Biochemist: How does an antibody grip a helical surface that mixes long, charged arginines and lysines with oily aromatic rings? That is the problem at this site on holo-[acyl-carrier-protein] synthase from Ignavibacteria.

The target sequence is MIVGTGVDIIEIDRIQKSIERYEDRFLNKIYTPTEIEYCSAKADKYRRFAARWAIKEAVYKALMKFDETIAWKDISVKNDSDGAPVLEELEKITRIKEMGISVHITLSHSNNYAVAMAIAEK

The starting antibody Fv is VH: EVQLVESGGGLVQPGGSLRLSCAASGFSLSNYWMHWVRQAPGQGLEWVAYIYPKKGFTSYADSVKGRFTISADTSKNTAYLQMNSLRAEDTAVYYCARDNDPEGDGTFSNPLDYWGQGTLVTVSS VL: DIQMTQSPSSLSASVGDRVTITCRASQSIAHEVAWYQQKPGKAPKLLIYSASTLQSGVPSRFSGSRSGTDFTLTISSLQPEDFATYYCQQLDLLSQTRTFGQGTKVEIK

The predicted pose of the binder on its target:
């Protein structure tokens, strides 16, 4: 049974401008070290950072009725052995799973936008 | 001890100019985002501008853009607000305030954790 | 620009009451809200940042929360020293402005 949904869309240029202006101050607030390491190694790094932003917002929206305290770094995206994005099982995500809630994420890009969707089911 | 002391307020005629100073002590101004926030008599808080002295980044509220200029002299540990083409609606107490220090734990947070006591600017004929 | 719509503009309450003040952001700003207390003739004082984190030295009767674009400051049991004006401020990471709500005056009943 679907118990939560979330979607978010973000302009890649807005993320790029914030990274260029605030540098590590912005990165360390929003992203985990795992995410920073992964995204910074990519030629399309600003798309990757924008996608993680969108995933974090989408996941928050899908889970907020179960835990409104979920913040930027509580939601971390890593990649599995096939390169597919998955949620890292940090403390609050682990608690959500212990409640019997599965979270599914997907993302897409264009040249100018990143979009993400999250579905929470029980 | 962190302290911020504003000065340079006073009475000025419409169309005039005034420069406010914010002298900082207890920290290096160059490493923090410094803000001006104003409050007209009996009214709420209005954010005016910020500067990040280390890189020279600035931003302004639409209400003052083109008329006000924020600057810093890190050798004097002082921020400034140059106010030109003053209008009656610019009458307010002007506070300077410090953005939180993110360097302690690597967390970026920018609430205004320290405020001066303010300096009054009155724009009147 | 991000607008912060604060409500109510004023309220009357008694010592011991639970008080709730709300700010609504005009667009998503994640958890990037601070709350300030200001007493007459004084500079504002930071209470809460990141929507729910108490500033050092702020009593635990103050709390903050986020629900989507709605942000709430709660005083669980109002004390005599809490009669003041309260402001929210958006600290959106993608915005270059730092707008305040219009304020909520908490008065003794």
């Amino acid at each position: 049974m679907i118990v939560g949904t979330g979607v978010d869309i973000i302009e890649i240029d807005r993320i790029q401008k914030s990274i260029e202006r605030y540098e590590d101050r912005f990165l360390n607030k929003i992203y985990t070290p795992t995410e920073i390491e992964y995204c910074s190694a990519k030629a399309d790094k600003y798309r990757r950072f924008a996608a993680r932003w969108a995933i974090k917002e989408a996941v928050y929206k899908a889970l907020m009725k179960f835990d409104e305290t979920i913040a930027w770094k509580d939601i971390s995206v890593k990649n599995d052995s096939d390169g597919a994005p998955v949620l890292e099982e940090l403390e609050k995500i682990t608690r959500i799973k212990e409640m019997g809630i599965s979270v599914h994420i997907t993302l897409s890009h264009s040249n100018n936008y990143a979009v993400a969707m999250a579905i929470a089911e029980k | 001890e962190v302290q911020l002391v504003e000065s340079g307020g006073g009475l000025v005629q419409p169309g005039g100019s005034l420069r406010l100073s914010c002298a900082a002590s207890g920290f290096s101004l160059s490493n923090y985002w410094m803000h001006w926030v104003r409050q007209a008599p009996g009214q709420g808080l209005e954010w005016v501008a910020y500067i990040y002295p280390k890189k020279g980044f600035t931003s302004y509220a639409d209400s003052v853009k083109g008329r006000f200029t924020i600057s810093a002299d890190t050798s004097k540990n002082t921020a400034y607000l140059q106010m030109n083409s003053l209008r009656a609606e610019d009458t307010a107490v002007y506070y300077c305030a410090r953005d939180n220090d993110p360097e302690g734990d690597g967390t970026f947070s920018n609430p205004l954790d320290y405020w001066g006591q303010g300096t009054l600017v009155t724009v009147s004929s | 620009d991000i607008q912060m719509t604060q409500s109510p503009s004023s309220l009357s309450a008694s010592v011991g009451d639970r008080v709730t003040i709300t700010c609504r952001a005009s667009q998503s700003i994640a958890h990037e809200v601070a709350w300030y207390q200001q007493k007459p003739g004084k500079a504002p004082k930071l209470l809460i940042y990141s929507a729910s984190t108490l500033q050092s030295g702020v009593p635990s009767r103050f709390s903050g929360s986020r629900s989507g674009t709605d942000f709430t400051l709660t005083i669980s049991s109002l004390q005599p020293e809490d009669f003041a004006t309260y402001y929210c401020q958006q600290l959106d990471l993608l915005s270059q402005t730092r707008t305040f709500g219009q304020g909520t005056k908490v008065e003794i009943k």

Structural biologist: It has to pair charges while covering the nonpolar patches between them. All structures and outcomes here are computed, not measured, and may be mistaken. Numbering runs sequentially along each chain, without an antibody scheme. Antibody residues are labelled heavy or light; all others are the target's.

Biochemist: What does heavy D99E/S109N with light L94G do?

Structural biologist: In CDR-H3, heavy Asp99 forms a salt bridge with Arg25, and heavy Ser109 grazes Lys29. Light Leu94, in CDR-L3, nestles against Ile10, Arg14, Ile15, Phe26 and Trp53. The modelled interaction gets much weaker, and no reliable pose emerges. Glycine would leave that largely hydrophobic patch uncovered, though the heavy edits may also matter.

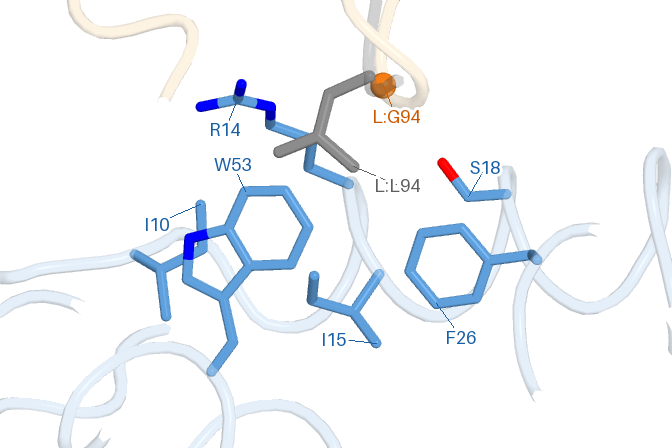
Light L94G is shown near Ile10, Ile15, Phe26 and Trp53, with the old side chain gray, the new orange and target residues blue. Dashes in these pictures mark polar contacts in a single prediction; the text counts only contacts that most of the models share.

Biochemist: And heavy Y50Q/P102E with light H31N?

Structural biologist: Heavy Tyr50 hydrogen-bonds to Tyr22, and heavy Pro102 brushes Arg25. Light His31, in CDR-L1, lies against Tyr60 and Ala71 and hydrogen-bonds to the Ile70 backbone. This variant is a poorer predicted binder, with an uncertain placement. Glutamine and asparagine can still hydrogen-bond, but may lack the reach and flat surfaces of the rings they replace.

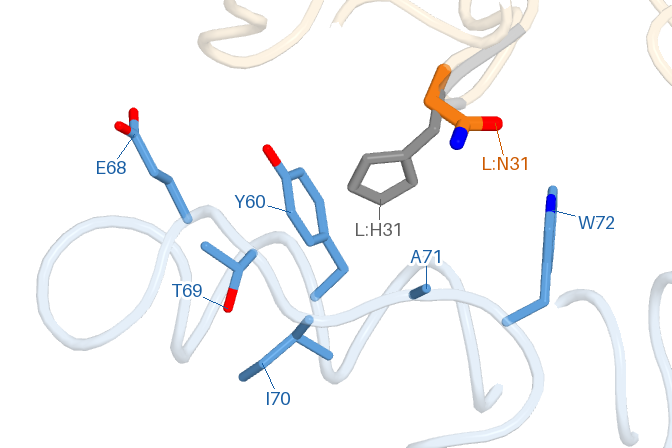
Light H31N is shown beside Tyr60, Ile70 and Ala71.

Biochemist: Suppose heavy Y50Q comes with light S28E/L94I.

Structural biologist: Besides the Tyr22 bond and the hydrophobic patch, this involves light Ser28, which hydrogen-bonds to target Glu57. The combination is computed to be strongly unfavorable, leaving no trustworthy pose. The new glutamate could repel target Glu57, and isoleucine, branching nearer the backbone, may fit the patch less well than leucine.

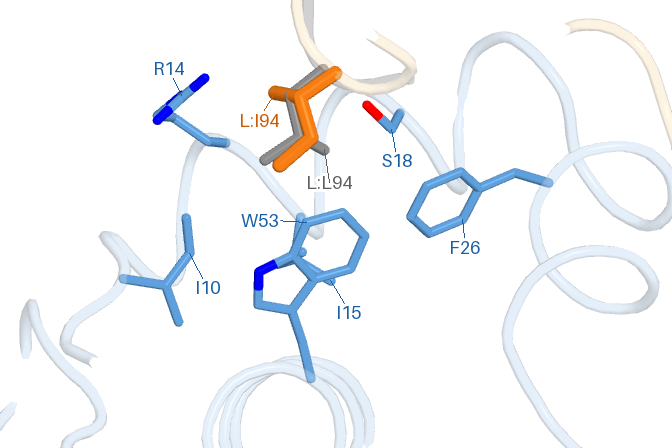
Light L94I is shown among Ile10, Ile15, Phe26 and Trp53.

Biochemist: What about heavy Y50E/F108E with light L94D?

Structural biologist: Heavy Tyr50 and light Leu94 start as before. Heavy Phe108 rests on Arg25 and Lys29, with a backbone hydrogen bond to the latter. The modelled interface deteriorates sharply, and its geometry is unresolved. Despite the basic residues nearby, putting carboxylates on nonpolar surfaces probably costs too much in lost packing and hydration.

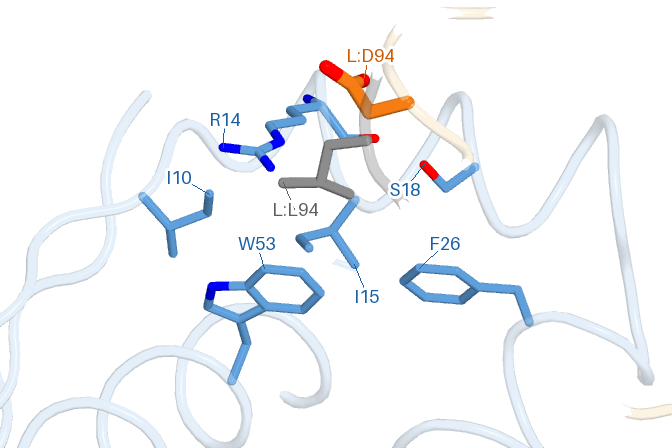
Light L94D is shown with Arg14, Ile15, Phe26 and Trp53.

Biochemist: How does heavy F57E with light S95E/Q96H fare?

Structural biologist: Heavy Phe57, in CDR-H2, leans on Arg21, while light Ser95 and light Gln96 only skim Tyr22 and Arg21, respectively. The modelled interaction gets stronger, so this replaces the start as the running best, with all its edits. Heavy Glu57 forms a salt bridge with Arg25, which heavy Asp99 releases. Light Glu95 pairs with Arg14, and light His96 both packs against and hydrogen-bonds to Arg21 and Tyr22. These acids find charged partners, which plausibly helps, but no single edit can be credited.

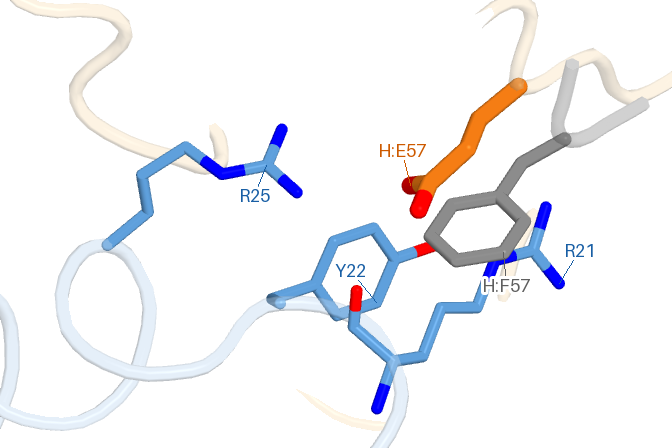
Heavy F57E is shown with Arg21, Tyr22 and Arg25.

Biochemist: From there, what of heavy T107E with light A30V/L93P?

Structural biologist: Heavy Thr107 hardly reaches Lys29, light Ala30 sits on Trp72, and light Leu93 covers Lys29, Ile30, Trp53 and Trp72. The result is a far poorer predicted binder that cannot be placed reliably. Proline may distort CDR-L3, and valine may crowd Trp72.

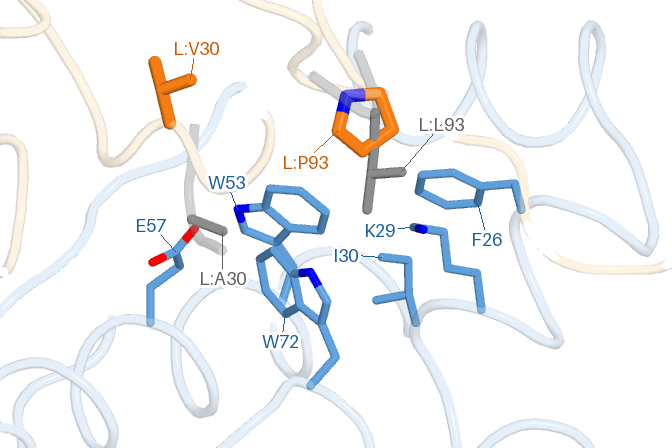
Light A30V/L93P is shown near Lys29, Ile30, Trp53 and Trp72.

Biochemist: And heavy T107S/F108L with light I29M?

Structural biologist: Heavy Thr107 is marginal, as before. Heavy Phe108 now lies against Tyr22, Arg25 and Phe26, its backbone bonded to Lys29, and light Ile29 has no persistent contact. The modelled interface improves greatly, and these edits join the running best.

The pose shifts. Light Met29 reaches Lys56, Tyr60, Ala71, Trp72 and Ile75, with backbone hydrogen bonds to target Glu57 and Trp72. Heavy Leu108 keeps the old contacts and adds packing on Lys29, while the heavy Ser107 backbone bonds to Arg25. Heavy Glu57 switches to Arg21, and heavy Tyr50 lets go of Tyr22. Flexible methionine seems well suited to its mostly nonpolar recess, though its share of the gain is not isolated.

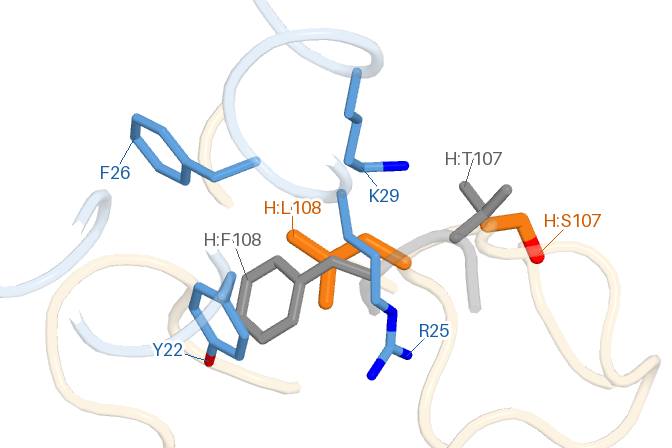
Heavy T107S/F108L is shown against Tyr22, Arg25, Phe26 and Lys29.

Biochemist: What happens with heavy N110S and light S28D/E95G?

Structural biologist: Heavy Asn110 hydrogen-bonds to Arg25, light Ser28 to target Glu57, and light Glu95 pairs with Arg14. The modelled interaction becomes far weaker, with no dependable pose. Glycine cannot keep that salt bridge, and an acid at light 28 again risks repelling target Glu57.

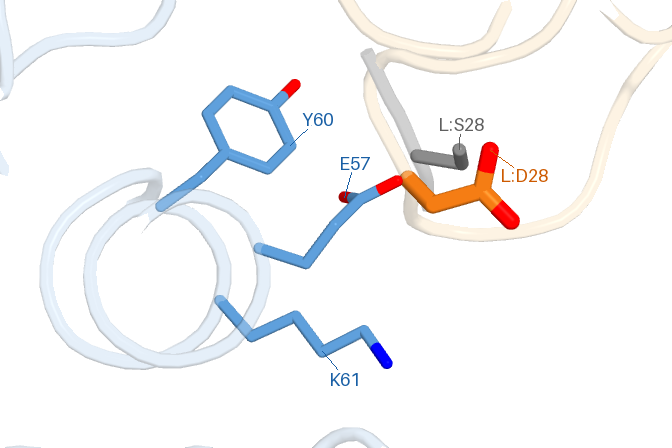
Light S28D is shown near target Glu57, Tyr60 and Lys61.

Biochemist: Consider heavy E57D/N100Y with light H96Y.

Structural biologist: Heavy Glu57 has a salt bridge with Arg21, and heavy Asn100 hydrogen-bonds to Arg25. Light His96 packs against Arg21 and Tyr22, bonding to the latter. These edits are computed to be highly unfavorable. Heavy Asp57 keeps the bridge, but heavy Tyr100 merely grazes Arg25. Light Tyr96 stays on Tyr22 and bonds to Arg25, but loses Arg21 and the Tyr22 hydrogen bond. The larger rings may disrupt a closely fitted polar network.

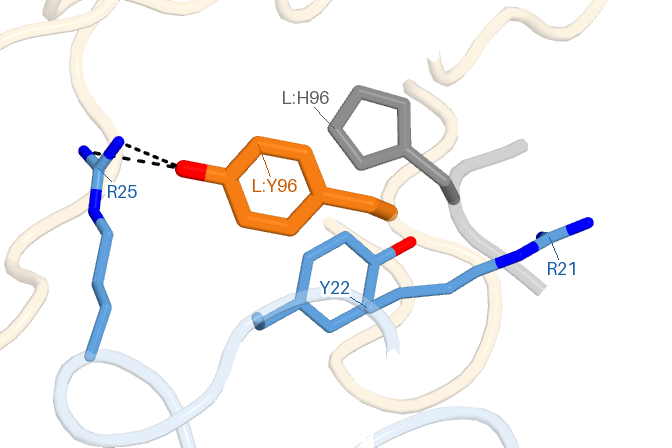
Light H96Y is shown with Arg21, Tyr22 and Arg25.

Biochemist: How about heavy E103T/G106K with light L93P?

Structural biologist: Heavy Glu103 has no lasting contact, heavy Gly106 brushes Arg25, and light Leu93 now rests on Lys29. The modelled interface deteriorates badly. Neither new heavy residue engages the target. Light Pro93 trades Lys29 for Trp53, light Ala30 loses Trp53, and light Gln27 leaves Met64. Proline may be reshaping how the light loops sit.

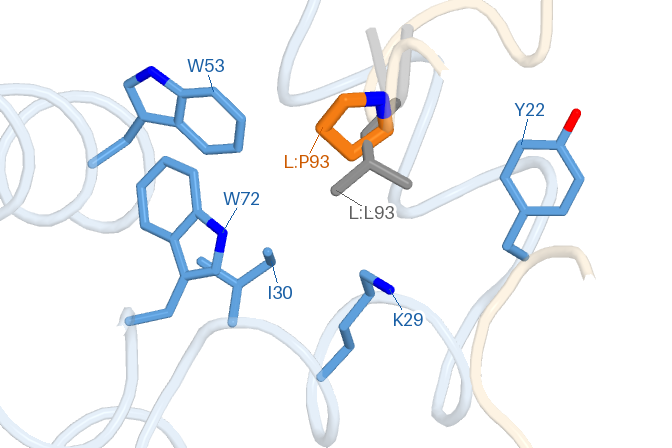
Light L93P is shown near Lys29, Ile30 and Trp53.

Biochemist: And heavy E57Y/E103T/G106K?

Structural biologist: Here the Arg21 salt bridge of heavy Glu57 is involved, alongside the same peripheral CDR-H3 positions. It is a poorer predicted binder than the running best, though by less than the previous variant. Heavy Tyr57 still packs on Arg21 but cannot pair with its charge, and heavy Leu108 loses Arg25. Removing acids and adding lysine probably suits this basic stretch poorly.

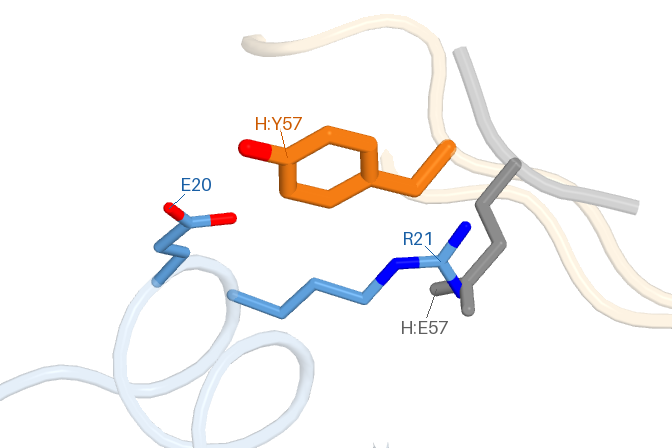
Heavy E57Y is shown beside Glu20 and Arg21.

Biochemist: What if heavy E57Y accompanies light E32D/L93P?

Structural biologist: Heavy Glu57 pairs with Arg21 and light Glu32 with Lys29, on which light Leu93 also lies. The modelled interaction weakens greatly. Both salt bridges disappear, with light Asp32 apparently too short to do more than graze Lys29. Light Pro93 moves onto Phe26, Ile30 and Trp53, which seemingly does not compensate.

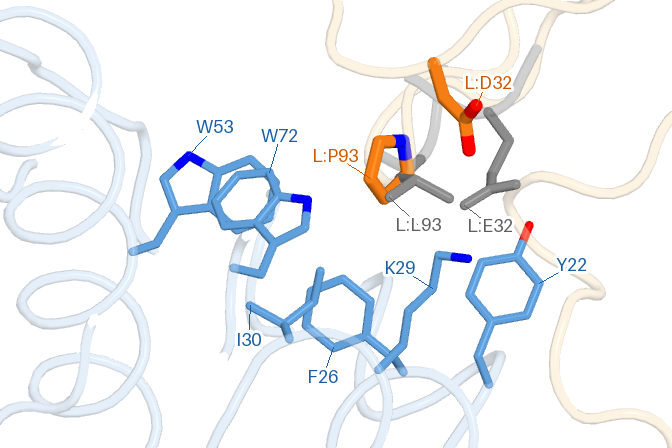
Light E32D/L93P is shown near Phe26, Lys29, Ile30 and Trp53.

Biochemist: What comes of heavy G106P with light L93A/L94M?

Structural biologist: Heavy Gly106 skims Arg25 and light Leu93 contacts Lys29. Light Leu94 packs against Arg14, Phe26 and Trp53, its backbone bonding to Ser18 and Arg21. This is a much poorer predicted binder, without a settled pose. Methionine keeps the hydrophobicity, so shape may matter, but alanine's smaller surface or a stiffened CDR-H3 could equally be responsible.

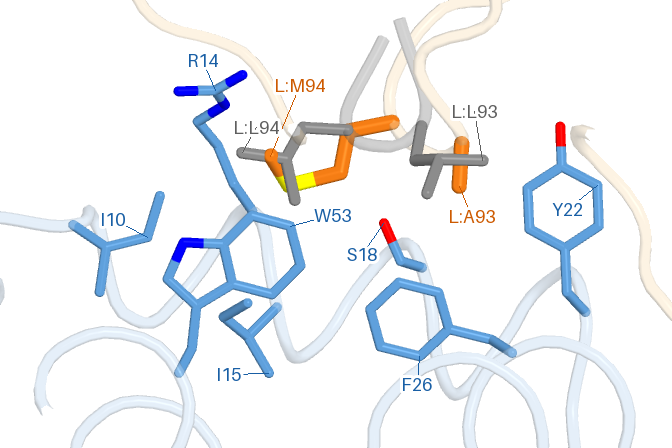
Light L93A/L94M is shown near Arg14, Phe26 and Trp53.

Biochemist: And light A30F/L93Y/H96L?

Structural biologist: Light Ala30 touches Trp53, light Leu93 touches Lys29, and light His96 holds Arg21 and Tyr22. The set is computed to be very unfavorable. Light Phe30 reaches Tyr60 and Trp72, and light Tyr93 spreads over Lys29, Ile30 and Trp72, but light Leu96 scarcely meets Tyr22. Heavy Leu108 and light Glu32 stop packing on Lys29. The added bulk may displace neighbors, and leucine cannot supply histidine's hydrogen bond.

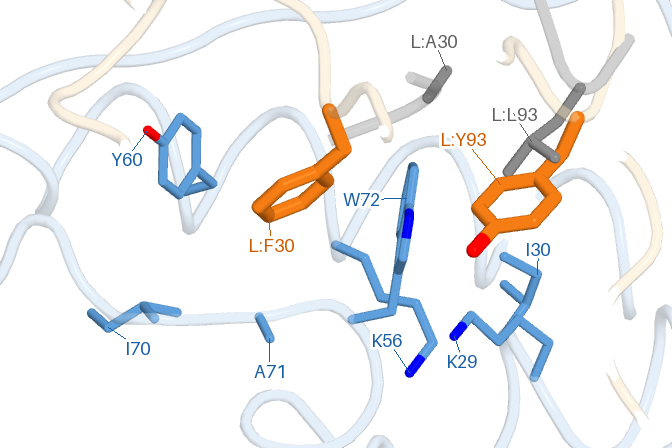
Light A30F/L93Y is shown near Lys29, Ile30, Tyr60 and Trp72.

Biochemist: What about heavy L108I/N110Y with light D92E?

Structural biologist: Heavy Leu108 spans Tyr22, Arg25, Phe26 and Lys29, heavy Asn110 bonds to Arg25, and light Asp92 brushes Tyr22. The modelled interface deteriorates severely. Heavy Ile108 keeps the packing but loses the backbone bond to Lys29, and heavy Tyr110 disengages. Light Glu92 gains a salt bridge with Arg14, yet the lost hydrogen bonds may count for more.

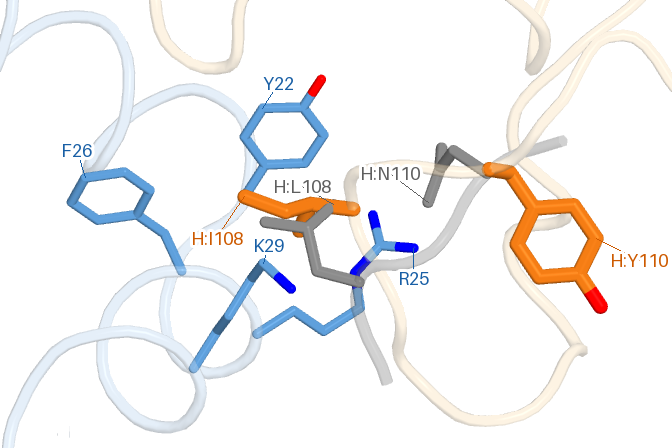
Heavy L108I/N110Y is shown with Tyr22, Arg25, Phe26 and Lys29.

Biochemist: Which design comes out best overall?

Structural biologist: The one carrying heavy F57E/T107S/F108L and light I29M/S95E/Q96H. It is a far better predicted binder than the start, with a confidently modelled interface.

Its sequence is VH: EVQLVESGGGLVQPGGSLRLSCAASGFSLSNYWMHWVRQAPGQGLEWVAYIYPKKGETSYADSVKGRFTISADTSKNTAYLQMNSLRAEDTAVYYCARDNDPEGDGSLSNPLDYWGQGTLVTVSS VL: DIQMTQSPSSLSASVGDRVTITCRASQSMAHEVAWYQQKPGKAPKLLIYSASTLQSGVPSRFSGSRSGTDFTLTISSLQPEDFATYYCQQLDLLEHTRTFGQGTKVEIK

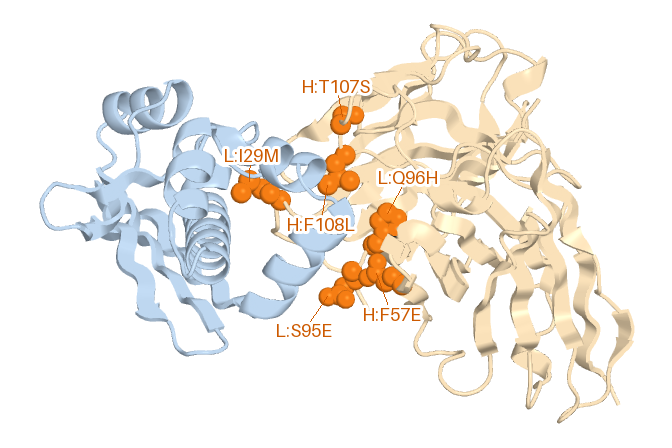
The whole final complex is shown with the target pale blue, the antibody pale orange and side chains differing from the start as orange spheres.

Biochemist: So what does this target want?

Structural biologist: The predictions favor nonpolar anchors bordered by well-placed polar groups. The anchors are light Met29 beside Tyr60 and Trp72, light Leu94 on Phe26 and Trp53, and heavy Leu108 between Tyr22 and Lys29, with light Leu93 also on Lys29. Glutamates at heavy 57, light 95 and light 32 meet Arg21, Arg14 and Lys29, respectively. Compact hydrogen-bonding side chains suit the rest: heavy Asn100 and heavy Asn110 at Arg25, light His96 at Tyr22, and light Ser28 at target Glu57.

They argue against acids at light 28, proline at light 93, replacing light Leu94, shortening light Glu32, and bulky rings at the compact polar positions. Since the edits always come in groups, each preference remains an inference.